# Fitting an antibody to a citrate lyase acyl carrier protein

How does an antibody grip a surface where small loop residues leave backbone exposed, beside a helix that mixes polar, acidic and hydrophobic side chains? That is the problem posed by this site on the citrate lyase acyl carrier protein from Sporomusaceae. All structures and outcomes here are computed, and none has been confirmed by experiment.

Target sequence: MQKLLQPGQAGTVESNDIIITIAPANPGAGIIIELNSPVIKQYGLRITQVIQEALVSQGITDAQVHANDKGALDCTIRARLQTAVQRASAKGGI

Starting antibody Fv: VH: QVQLVQSGAEVKKPGASVKVSCKAFGYTFTDYNIHWVRQAPGQGLEWVGWIYPNNGNTRYAQKFQGRVTMTRDTSISTAYMELSRLRSDDTAVYYCARLEYDKGRYLDSWGQGTMVTVSS VL: DIQMTQSPSSVSASVGDRVTIACQASQYLANYLNWYQQRPGKAPQLLIYAASTLQSGVPSRFSGSGSGTDFTLTINSLQPEDFATYYCQQAVNGRLTFGGGTKLEIK

Computed backbone of the complex, before any changes:
Amino acid sequence: MQKLLQPGQAGTVESNDIIITIAPANPGAGIIIELNSPVIKQYGLRITQVIQEALVSQGITDAQVHANDKGALDCTIRARLQTAVQRASAKGGI
Amino acid sequence: QVQLVQSGAEVKKPGASVKVSCKAFGYTFTDYNIHWVRQAPGQGLEWVGWIYPNNGNTRYAQKFQGRVTMTRDTSISTAYMELSRLRSDDTAVYYCARLEYDKGRYLDSWGQGTMVTVSS
Amino acid sequence: DIQMTQSPSSVSASVGDRVTIACQASQYLANYLNWYQQRPGKAPQLLIYAASTLQSGVPSRFSGSGSGTDFTLTINSLQPEDFATYYCQQAVNGRLTFGGGTKLEIK
Repeated sequence: MQKLLQPGQAGTVESNDIIITIAPANPGAGIIIELNSPVIKQYGLRITQVIQEALVSQGITDAQVHANDKGALDCTIRARLQTAVQRASAKGGI
Repeated sequence: QVQLVQSGAEVKKPGASVKVSCKAFGYTFTDYNIHWVRQAPGQGLEWVGWIYPNNGNTRYAQKFQGRVTMTRDTSISTAYMELSRLRSDDTAVYYCARLEYDKGRYLDSWGQGTMVTVSS
Repeated sequence: DIQMTQSPSSVSASVGDRVTIACQASQYLANYLNWYQQRPGKAPQLLIYAASTLQSGVPSRFSGSGSGTDFTLTINSLQPEDFATYYCQQAVNGRLTFGGGTKLEIK
């Protein structure tokens, strides 16, 4: 089980990538996602679902997430999120 | 033992505002989100929003954004929900409830409810 | 928003019967799914949290199961006080969503 201790960020602003920042939120806040995407009307719900599912499956229950998507695939979103969580978790995040 | 006690019933005209109070007992008020949930007569439960009394942060259901304001007074362990520009379809019982988070995310204590009637 | 679909909307049953109520979520919840009982004229009361954990004081005839998106409330050997409306509810994303409710009526 990972505990968010600080903000963590991963990804780039390049095409087909996503930059994700995750930070702790108060107990009980749930997973709060703010998403920017050029395809928000078509894929915004799906991108949000992928982020939420990945966080919940890692046992993260309360988080503030900011995501700036430039057309990332689901696998890219999951990889960047995993790295952002690692950087936000336990001290010495890489 | 956790207890939430709400203000009494209100009758309002369309266009008015209503402010419902929720006083907390038996726990550290600032440590837990207070949720507001309403129920129109004969209908199901509808989430309105929450406030975190520690810092006053709020989150509202999209339907109520712009019409609802949640506040608190930590000196008297009391949360408030104010709903403006009332319409007849705002007629409902309004509940406050505490969100427990130790072994899940659930509403473990509910106030008795406040009936708000909006009529001409 | 996460949509919660609850079925059936109503059920008639007799004292002693076994009743099963289903709840489906539009998104993965893990086990962050709760069940509430509401008797007429009363506030809802928590029955089950974390999909399957009984709240203190809840009789063992109530049980919850499921994870992810599909969840079930089961009431074994119905008692007269169990005739009420039951709601499932998710709390994973900080915006609570309730199912439409299941009204359990005496046959």

Antibody residues carry H: (heavy chain) or L: (light chain), and target residues have no prefix. Numbering is sequential along each chain. Each trial mutates the incumbent, the best design so far, and is compared with it. Mutations carry forward only when a variant becomes the incumbent.

## The loop around Asn26 and the neighbouring strand

Trial 1. Is serine in place of H:Asn33, with phenylalanine in place of L:Tyr32, harmful or helpful?

Result: Very harmful, by prediction. In CDR-H1, H:Asn33 hydrogen-bonds to Asn26 and the Gly28 backbone, while L:Tyr32 in CDR-L1 rests against Val56 and Thr61. Serine may be too short to make those bonds, but the variant cannot be placed reliably.

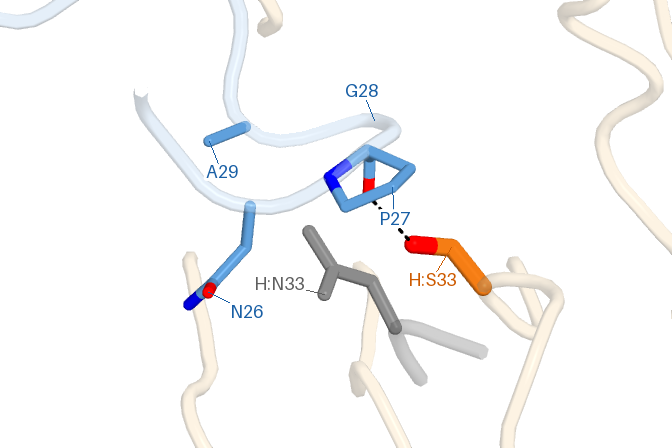
Serine in place of H:Asn33 near Asn26 and Gly28, with the old side chain gray, the new one orange and target residues blue. In every panel, a dashed line is a polar contact in that particular model; the text follows the consensus of the predictions, so the two can differ.

Trial 2. Would serine in place of L:Tyr32 and leucine in place of L:Val92 help or hurt the predicted interaction?

Result: Neither, really, so the incumbent stays. Serine gives up the ring's contacts, and H:Asn33 loses its bond to Gly28. In CDR-L3, leucine loses contact with Gln52 but keeps the backbone-to-backbone hydrogen bond with Ile31, which involves no side-chain atoms. The contacts do not explain why these losses cost so little.

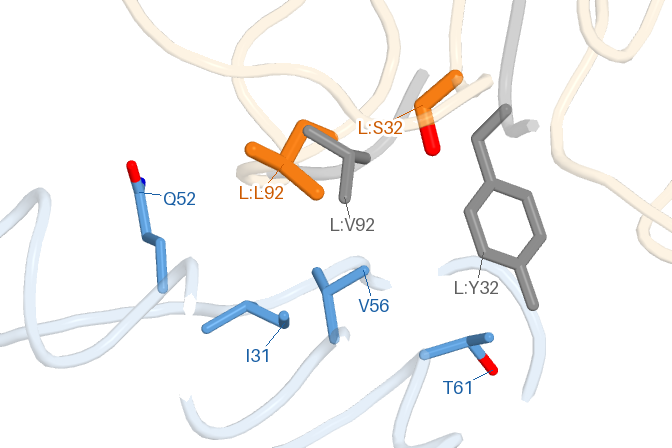
Leucine in place of L:Val92 and serine in place of L:Tyr32, with Ile31, Gln52, Val56 and Thr61.

Trial 3. Does asparagine in place of H:Tyr52, with valine in place of L:Ala30, improve, impair or maintain modelled binding?

Result: Likely impairs it, severely. H:Tyr52 in CDR-H2 lies against Asn26, and L:Ala30 only grazes Val56. With no dependable structure for the variant, losing the ring cannot be separated from adding a branched side chain beside the helix.

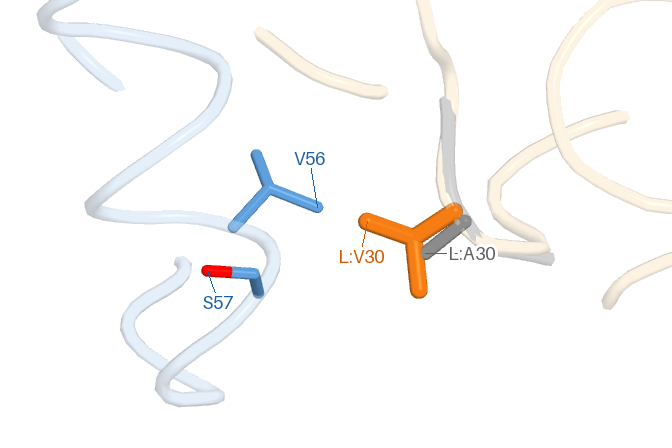
Valine in place of L:Ala30, overlaid on the incumbent's pose near Val56 and Ser57.

Trial 4. Does predicted binding rise with arginine in place of H:Tyr52 and alanine in place of L:Val92?

Result: No, it stays about flat, and neither mutation is kept. The antibody sits differently: arginine finds no lasting partner, and alanine brushes Pro7, with the Ile31 bond gone. This tie therefore says little about what the original arrangement tolerates.

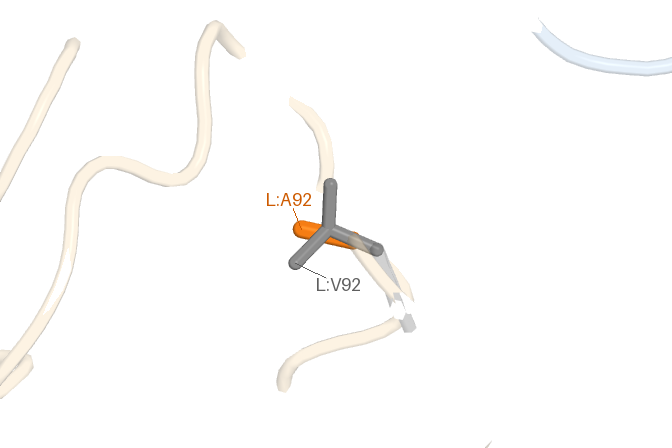
Alanine in place of L:Val92, with the incumbent overlaid on the variant's pose.

Trial 5. Is arginine in place of H:Trp50, with aspartate in place of H:Arg105, harmful or helpful to computed binding?

Result: Very harmful, apparently. H:Trp50 in CDR-H2 covers Ala29, while H:Arg105 in CDR-H3 lies on Gly28, hydrogen-bonds to Thr61 and forms a salt bridge with Asp62. No trustworthy complex emerges. Plausibly aspartate repels Asp62, and charged arginine makes a poor cover for an alanine methyl group.

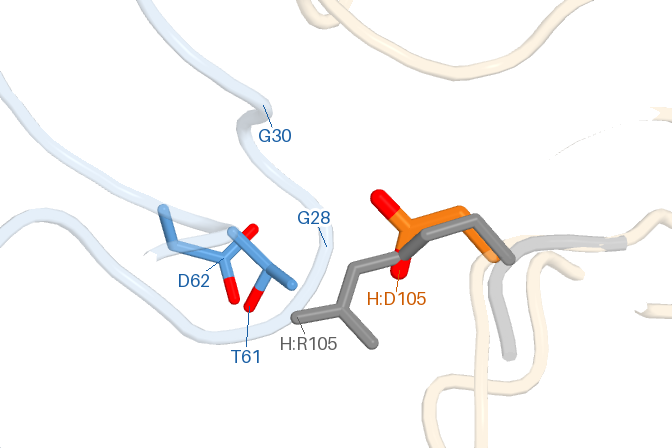
Aspartate in place of H:Arg105, overlaid on the incumbent's pose near Gly28, Thr61 and Asp62.

Trial 6. Would arginine in place of H:Tyr52 and phenylalanine in place of H:Leu99 help or hurt the modelled interaction?

Result: Hurt, badly. H:Leu99 in CDR-H3 sits against Gly28, which has no side chain, so a larger, rigid ring might collide with the backbone. The variant's placement is too uncertain to tell, and the ring beside Asn26 is also gone.

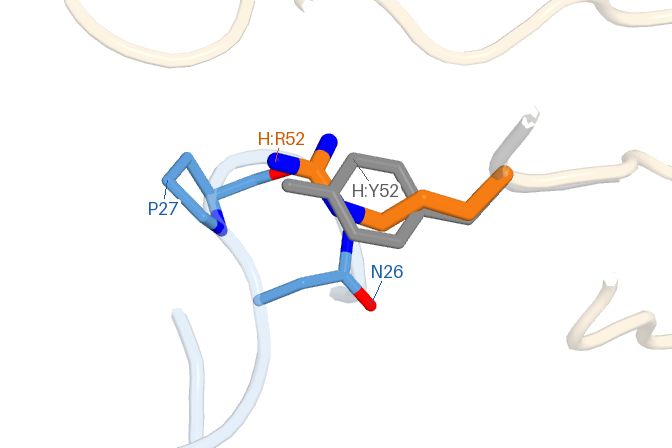
Arginine in place of H:Tyr52, overlaid on the incumbent's pose near Asn26 and Pro27.

Trial 7. Does alanine in place of H:Tyr52, with phenylalanine in place of L:Leu29, improve, impair or maintain predicted binding?

Result: Likely impairs it, greatly. Alanine removes most of the surface that meets Asn26. L:Leu29 scarcely reaches Val56, so any harm from phenylalanine may come from reshaping CDR-L1, though no reliable structure supports this.

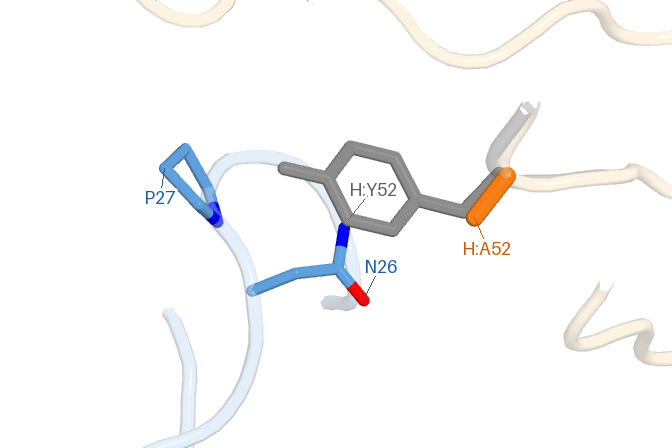
Alanine in place of H:Tyr52, overlaid on the incumbent's pose near Asn26 and Pro27.

Trial 8. Does computed binding rise with phenylalanine in place of H:Asn33 and alanine in place of H:Tyr52?

Result: No, it falls steeply. Both antibody partners of Asn26 change at once, and the complex is left ill defined. Phenylalanine cannot supply the amide's hydrogen bonds, so the pair probably loosens the hold on this loop.

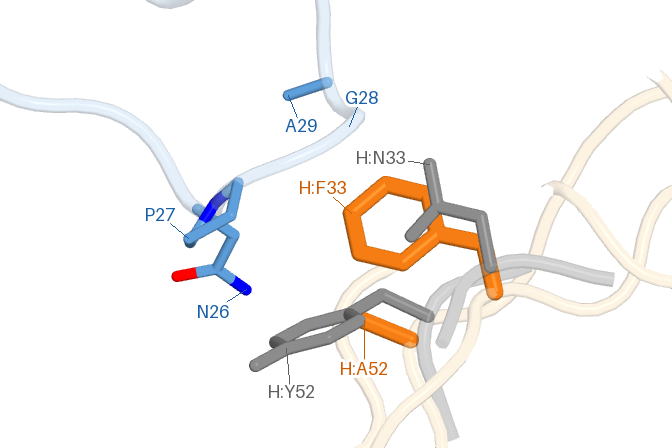
Phenylalanine in place of H:Asn33 and alanine in place of H:Tyr52, beside Asn26 through Ala29.

Trial 9. Is asparagine in place of H:Tyr52, with serine in place of L:Asn93, harmful or helpful?

Result: Very harmful, by prediction. L:Asn93 in CDR-L3 only skims Ala29, Gly30, Ile31 and Gln52, and the variant has no settled position. Such faint contacts do not explain the drop, and the heavy-chain mutation's share is unknown.

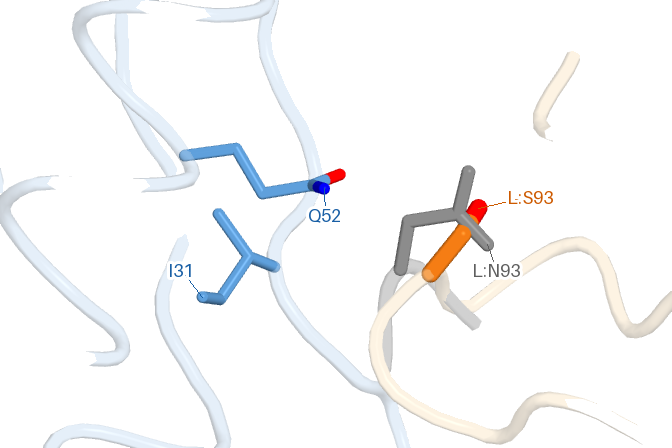
Serine in place of L:Asn93, overlaid on the incumbent's pose near Ile31 and Gln52.

## Pro27 and the helix face

Trial 10. Would histidine in place of H:Tyr52 and tryptophan in place of H:Tyr101 help or hurt the predicted interaction?

Result: Hurt, by a wide margin. These tyrosines lean on Asn26 and Pro27 respectively. Aromatic rings often suit proline, yet this variant gives no credible complex, so keeping both positions aromatic seems insufficient.

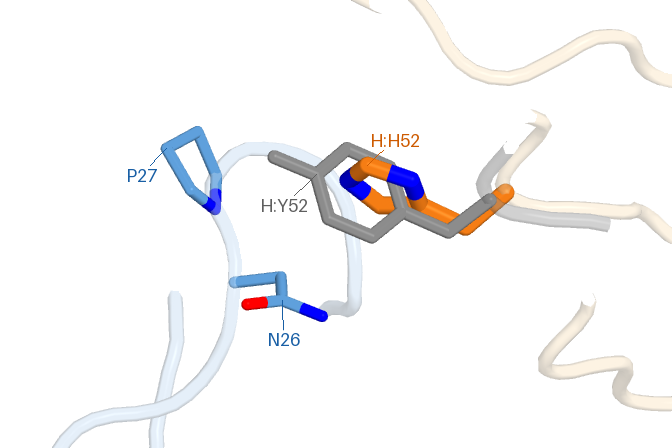
Histidine in place of H:Tyr52, beside Asn26 and Pro27.

Trial 11. Does arginine in place of H:Tyr101, with lysine in place of L:Ala30, improve, impair or maintain modelled binding?

Result: Likely improves it, and this variant becomes the incumbent. Arginine keeps the contact with Pro27, while lysine settles against Val56, which alanine hardly reached. Both have long hydrocarbon stems suited to nonpolar partners. Their positive tips may also complement a site containing Glu53 and Asp62, although neither forms a salt bridge. Neither mutation can be credited alone.

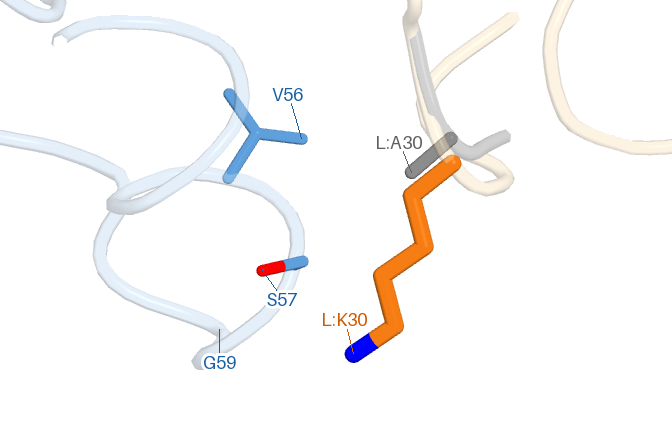
Lysine in place of L:Ala30, beside Val56, Ser57 and Gly59.

Trial 12. Does predicted binding rise with histidine in place of L:Gln27 and isoleucine in place of L:Lys30?

Result: No, it falls sharply. L:Gln27 in CDR-L1 lies along Gln49 and hydrogen-bonds to Gln52. Histidine may not match that geometry, and isoleucine brings branching and removes charge beside Val56. Both ideas are tentative, since the variant's contacts cannot be resolved.

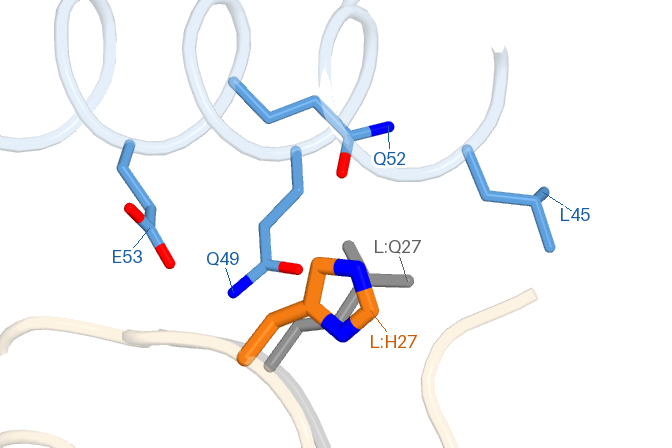
Histidine in place of L:Gln27, beside Leu45, Gln49, Gln52 and Glu53.

Trial 13. Is aspartate in place of H:Tyr52, with tyrosine in place of H:Arg105, harmful or helpful to computed binding?

Result: Very harmful, apparently. Tyrosine cannot keep the salt bridge with Asp62, and aspartate puts a charge where a ring met Asn26. The shift toward negative charge may suit this site poorly, but there is no firm pose to inspect.

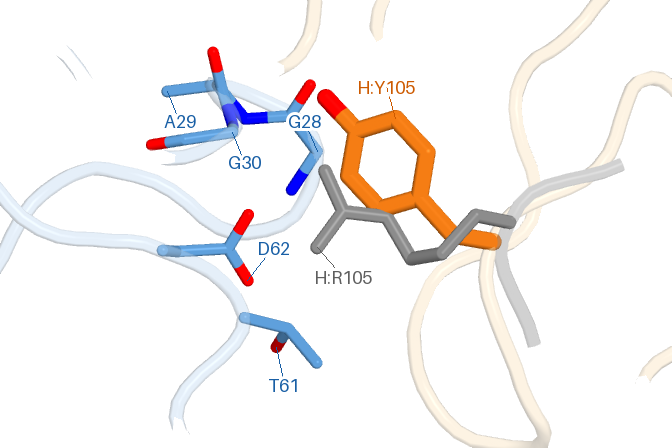
Tyrosine in place of H:Arg105, overlaid on the incumbent's pose near Gly28, Thr61 and Asp62.

Trial 14. Would phenylalanine in place of L:Tyr28 and alanine in place of L:Val92 help or hurt the modelled interaction?

Result: Hurt. In the incumbent, L:Tyr28 spans Glu53, Val56 and Ser57, and without its hydroxyl the ring keeps only the latter two. Alanine merely brushes Ile31 and Val56, losing the backbone bond and the Gln52 contact, perhaps because side-chain bulk helps position CDR-L3. Packing against Gly28 also passes from H:Arg105 to H:Asn33.

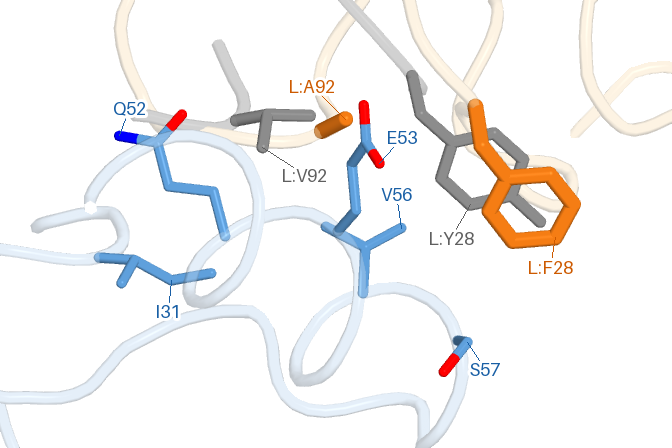
Phenylalanine in place of L:Tyr28 and alanine in place of L:Val92, with Ile31, Gln52, Glu53, Val56 and Ser57.

## CDR-H3 between Pro27 and Asp62

Trial 15. Does aspartate in place of H:Arg101, with serine in place of L:Gln27, improve, impair or maintain predicted binding?

Result: Likely impairs it, heavily. Aspartate still meets Pro27 but brings its negative charge close to Asp62. Serine loses the Gln49 contact and the bond to Gln52, which it now only grazes. Repulsion, shorter reach or both probably outweigh a new contact between L:Val92 and Val56.

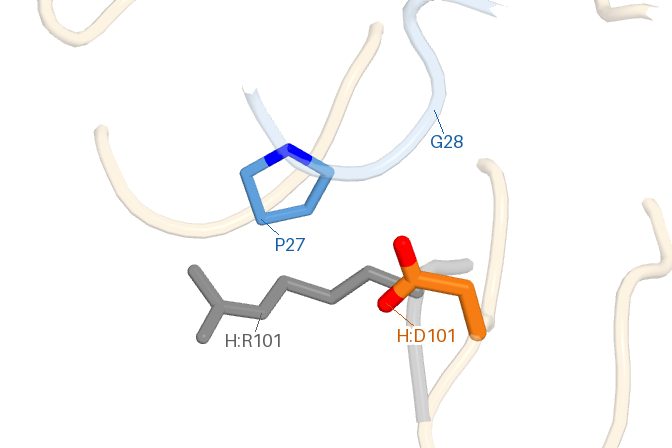
Aspartate in place of H:Arg101, beside Pro27 and Gly28.

Trial 16. Does computed binding rise with isoleucine in place of H:Arg101 and tyrosine in place of H:Arg105?

Result: No, it falls a long way. CDR-H3 loses the arginine on Pro27 and the one paired with Asp62, and the antibody finds no convincing position. Removing both positive charges near that acid is a plausible cause, as is a poor fit for tyrosine.

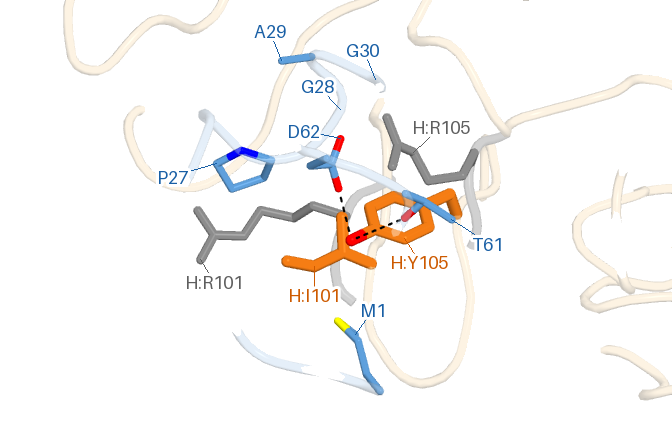
Tyrosine in place of H:Arg105 and isoleucine in place of H:Arg101, with Pro27, Gly28, Thr61 and Asp62.

Trial 17. Is asparagine in place of H:Tyr52, with histidine in place of H:Arg105, harmful or helpful to predicted binding?

Result: Helpful, apparently, and both mutations enter the incumbent. Histidine nestles against Gly28 and Thr61 and hydrogen-bonds to Asp62, suggesting that a compact polar ring can stand in for the salt bridge. Asparagine only skims Asn26, H:Asn33 loses its bond to that residue, and L:Val92 leaves Gln52. A close hold on Asn26 thus appears dispensable here. The same asparagine accompanies large losses in trials 3 and 9, so its own contribution remains unclear.

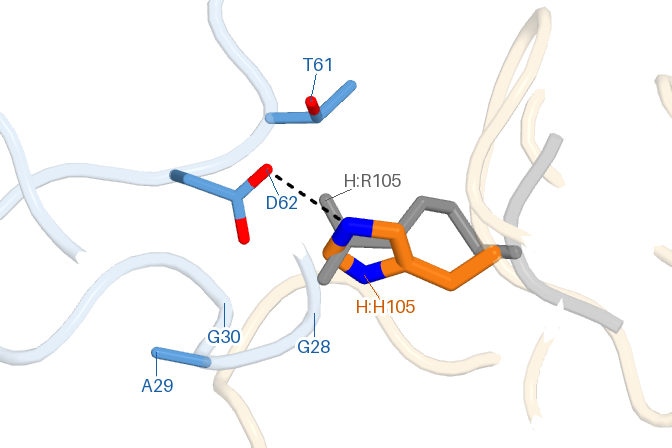
Histidine in place of H:Arg105, beside Gly28, Thr61 and Asp62.

Trial 18. Would valine in place of H:Arg101 and serine in place of H:Gly104 help or hurt the modelled interaction?

Result: Hurt. Valine keeps the Pro27 contact, serine trades glycine's faint touch on Thr61 for one on Met1, and H:Asn33 loses its bond to Gly28. The missing charge could matter, or replacing flexible glycine could shift CDR-H3.

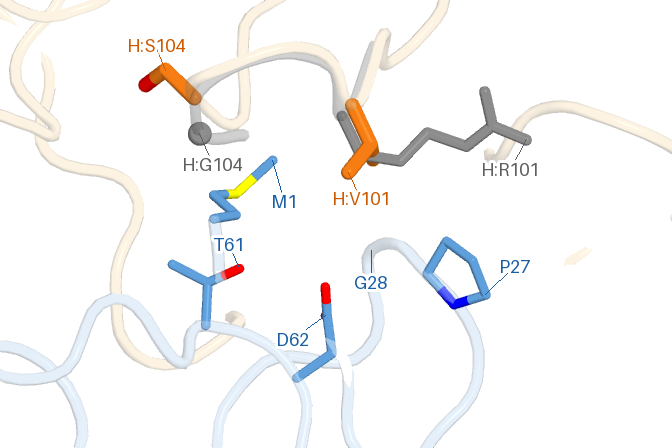
Valine in place of H:Arg101 and serine in place of H:Gly104, with Met1, Pro27, Gly28, Thr61 and Asp62.

## The whole interface

The best design comes from trial 17 and carries H:Asn52, H:Arg101, H:His105 and L:Lys30. It is predicted to bind far better than the start, with moderate confidence in the modelled interface.

Final sequence: VH: QVQLVQSGAEVKKPGASVKVSCKAFGYTFTDYNIHWVRQAPGQGLEWVGWINPNNGNTRYAQKFQGRVTMTRDTSISTAYMELSRLRSDDTAVYYCARLERDKGHYLDSWGQGTMVTVSS VL: DIQMTQSPSSVSASVGDRVTIACQASQYLKNYLNWYQQRPGKAPQLLIYAASTLQSGVPSRFSGSGSGTDFTLTINSLQPEDFATYYCQQAVNGRLTFGGGTKLEIK

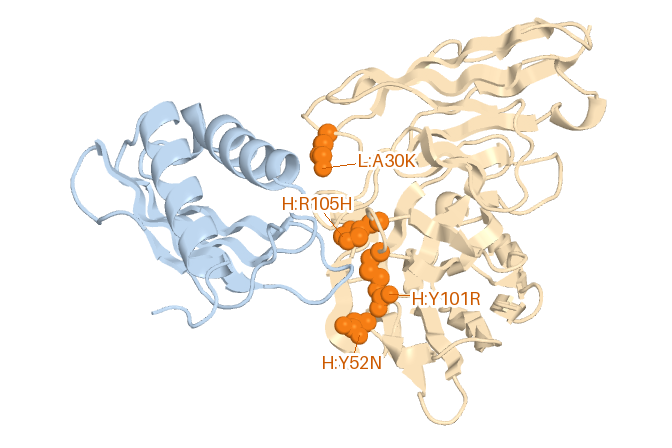
The final complex, with the target pale blue, the antibody pale orange and side chains that differ from the start as orange spheres.

Because every trial pairs two mutations, preferences at single positions are inferences. On the target's loops, the predictions favor an amide at H:33 bonding to the Gly28 backbone, with hydrophobic cover from H:Trp50 on Ala29 and H:Leu99 on Gly28. They also favor a long, positive side chain at H:101 against Pro27, and histidine or arginine at H:105 to engage Asp62. H:52 need not be aromatic in the final design.

On the helix, they favor glutamine's reach at L:27 toward Gln49 and Gln52, tyrosine at L:28 across Glu53, Val56 and Ser57, and lysine at L:30 against Val56 and Ser57. L:Tyr32 adds packing but appears replaceable in at least one pairing. On the strand, valine or leucine at L:92 preserves the backbone bond with Ile31.

The predictions argue against acidic side chains near Asp62, tyrosine at H:105, losing the amides at H:33 and L:27, and shrinking L:92 to alanine if the bond with Ile31 is to be kept.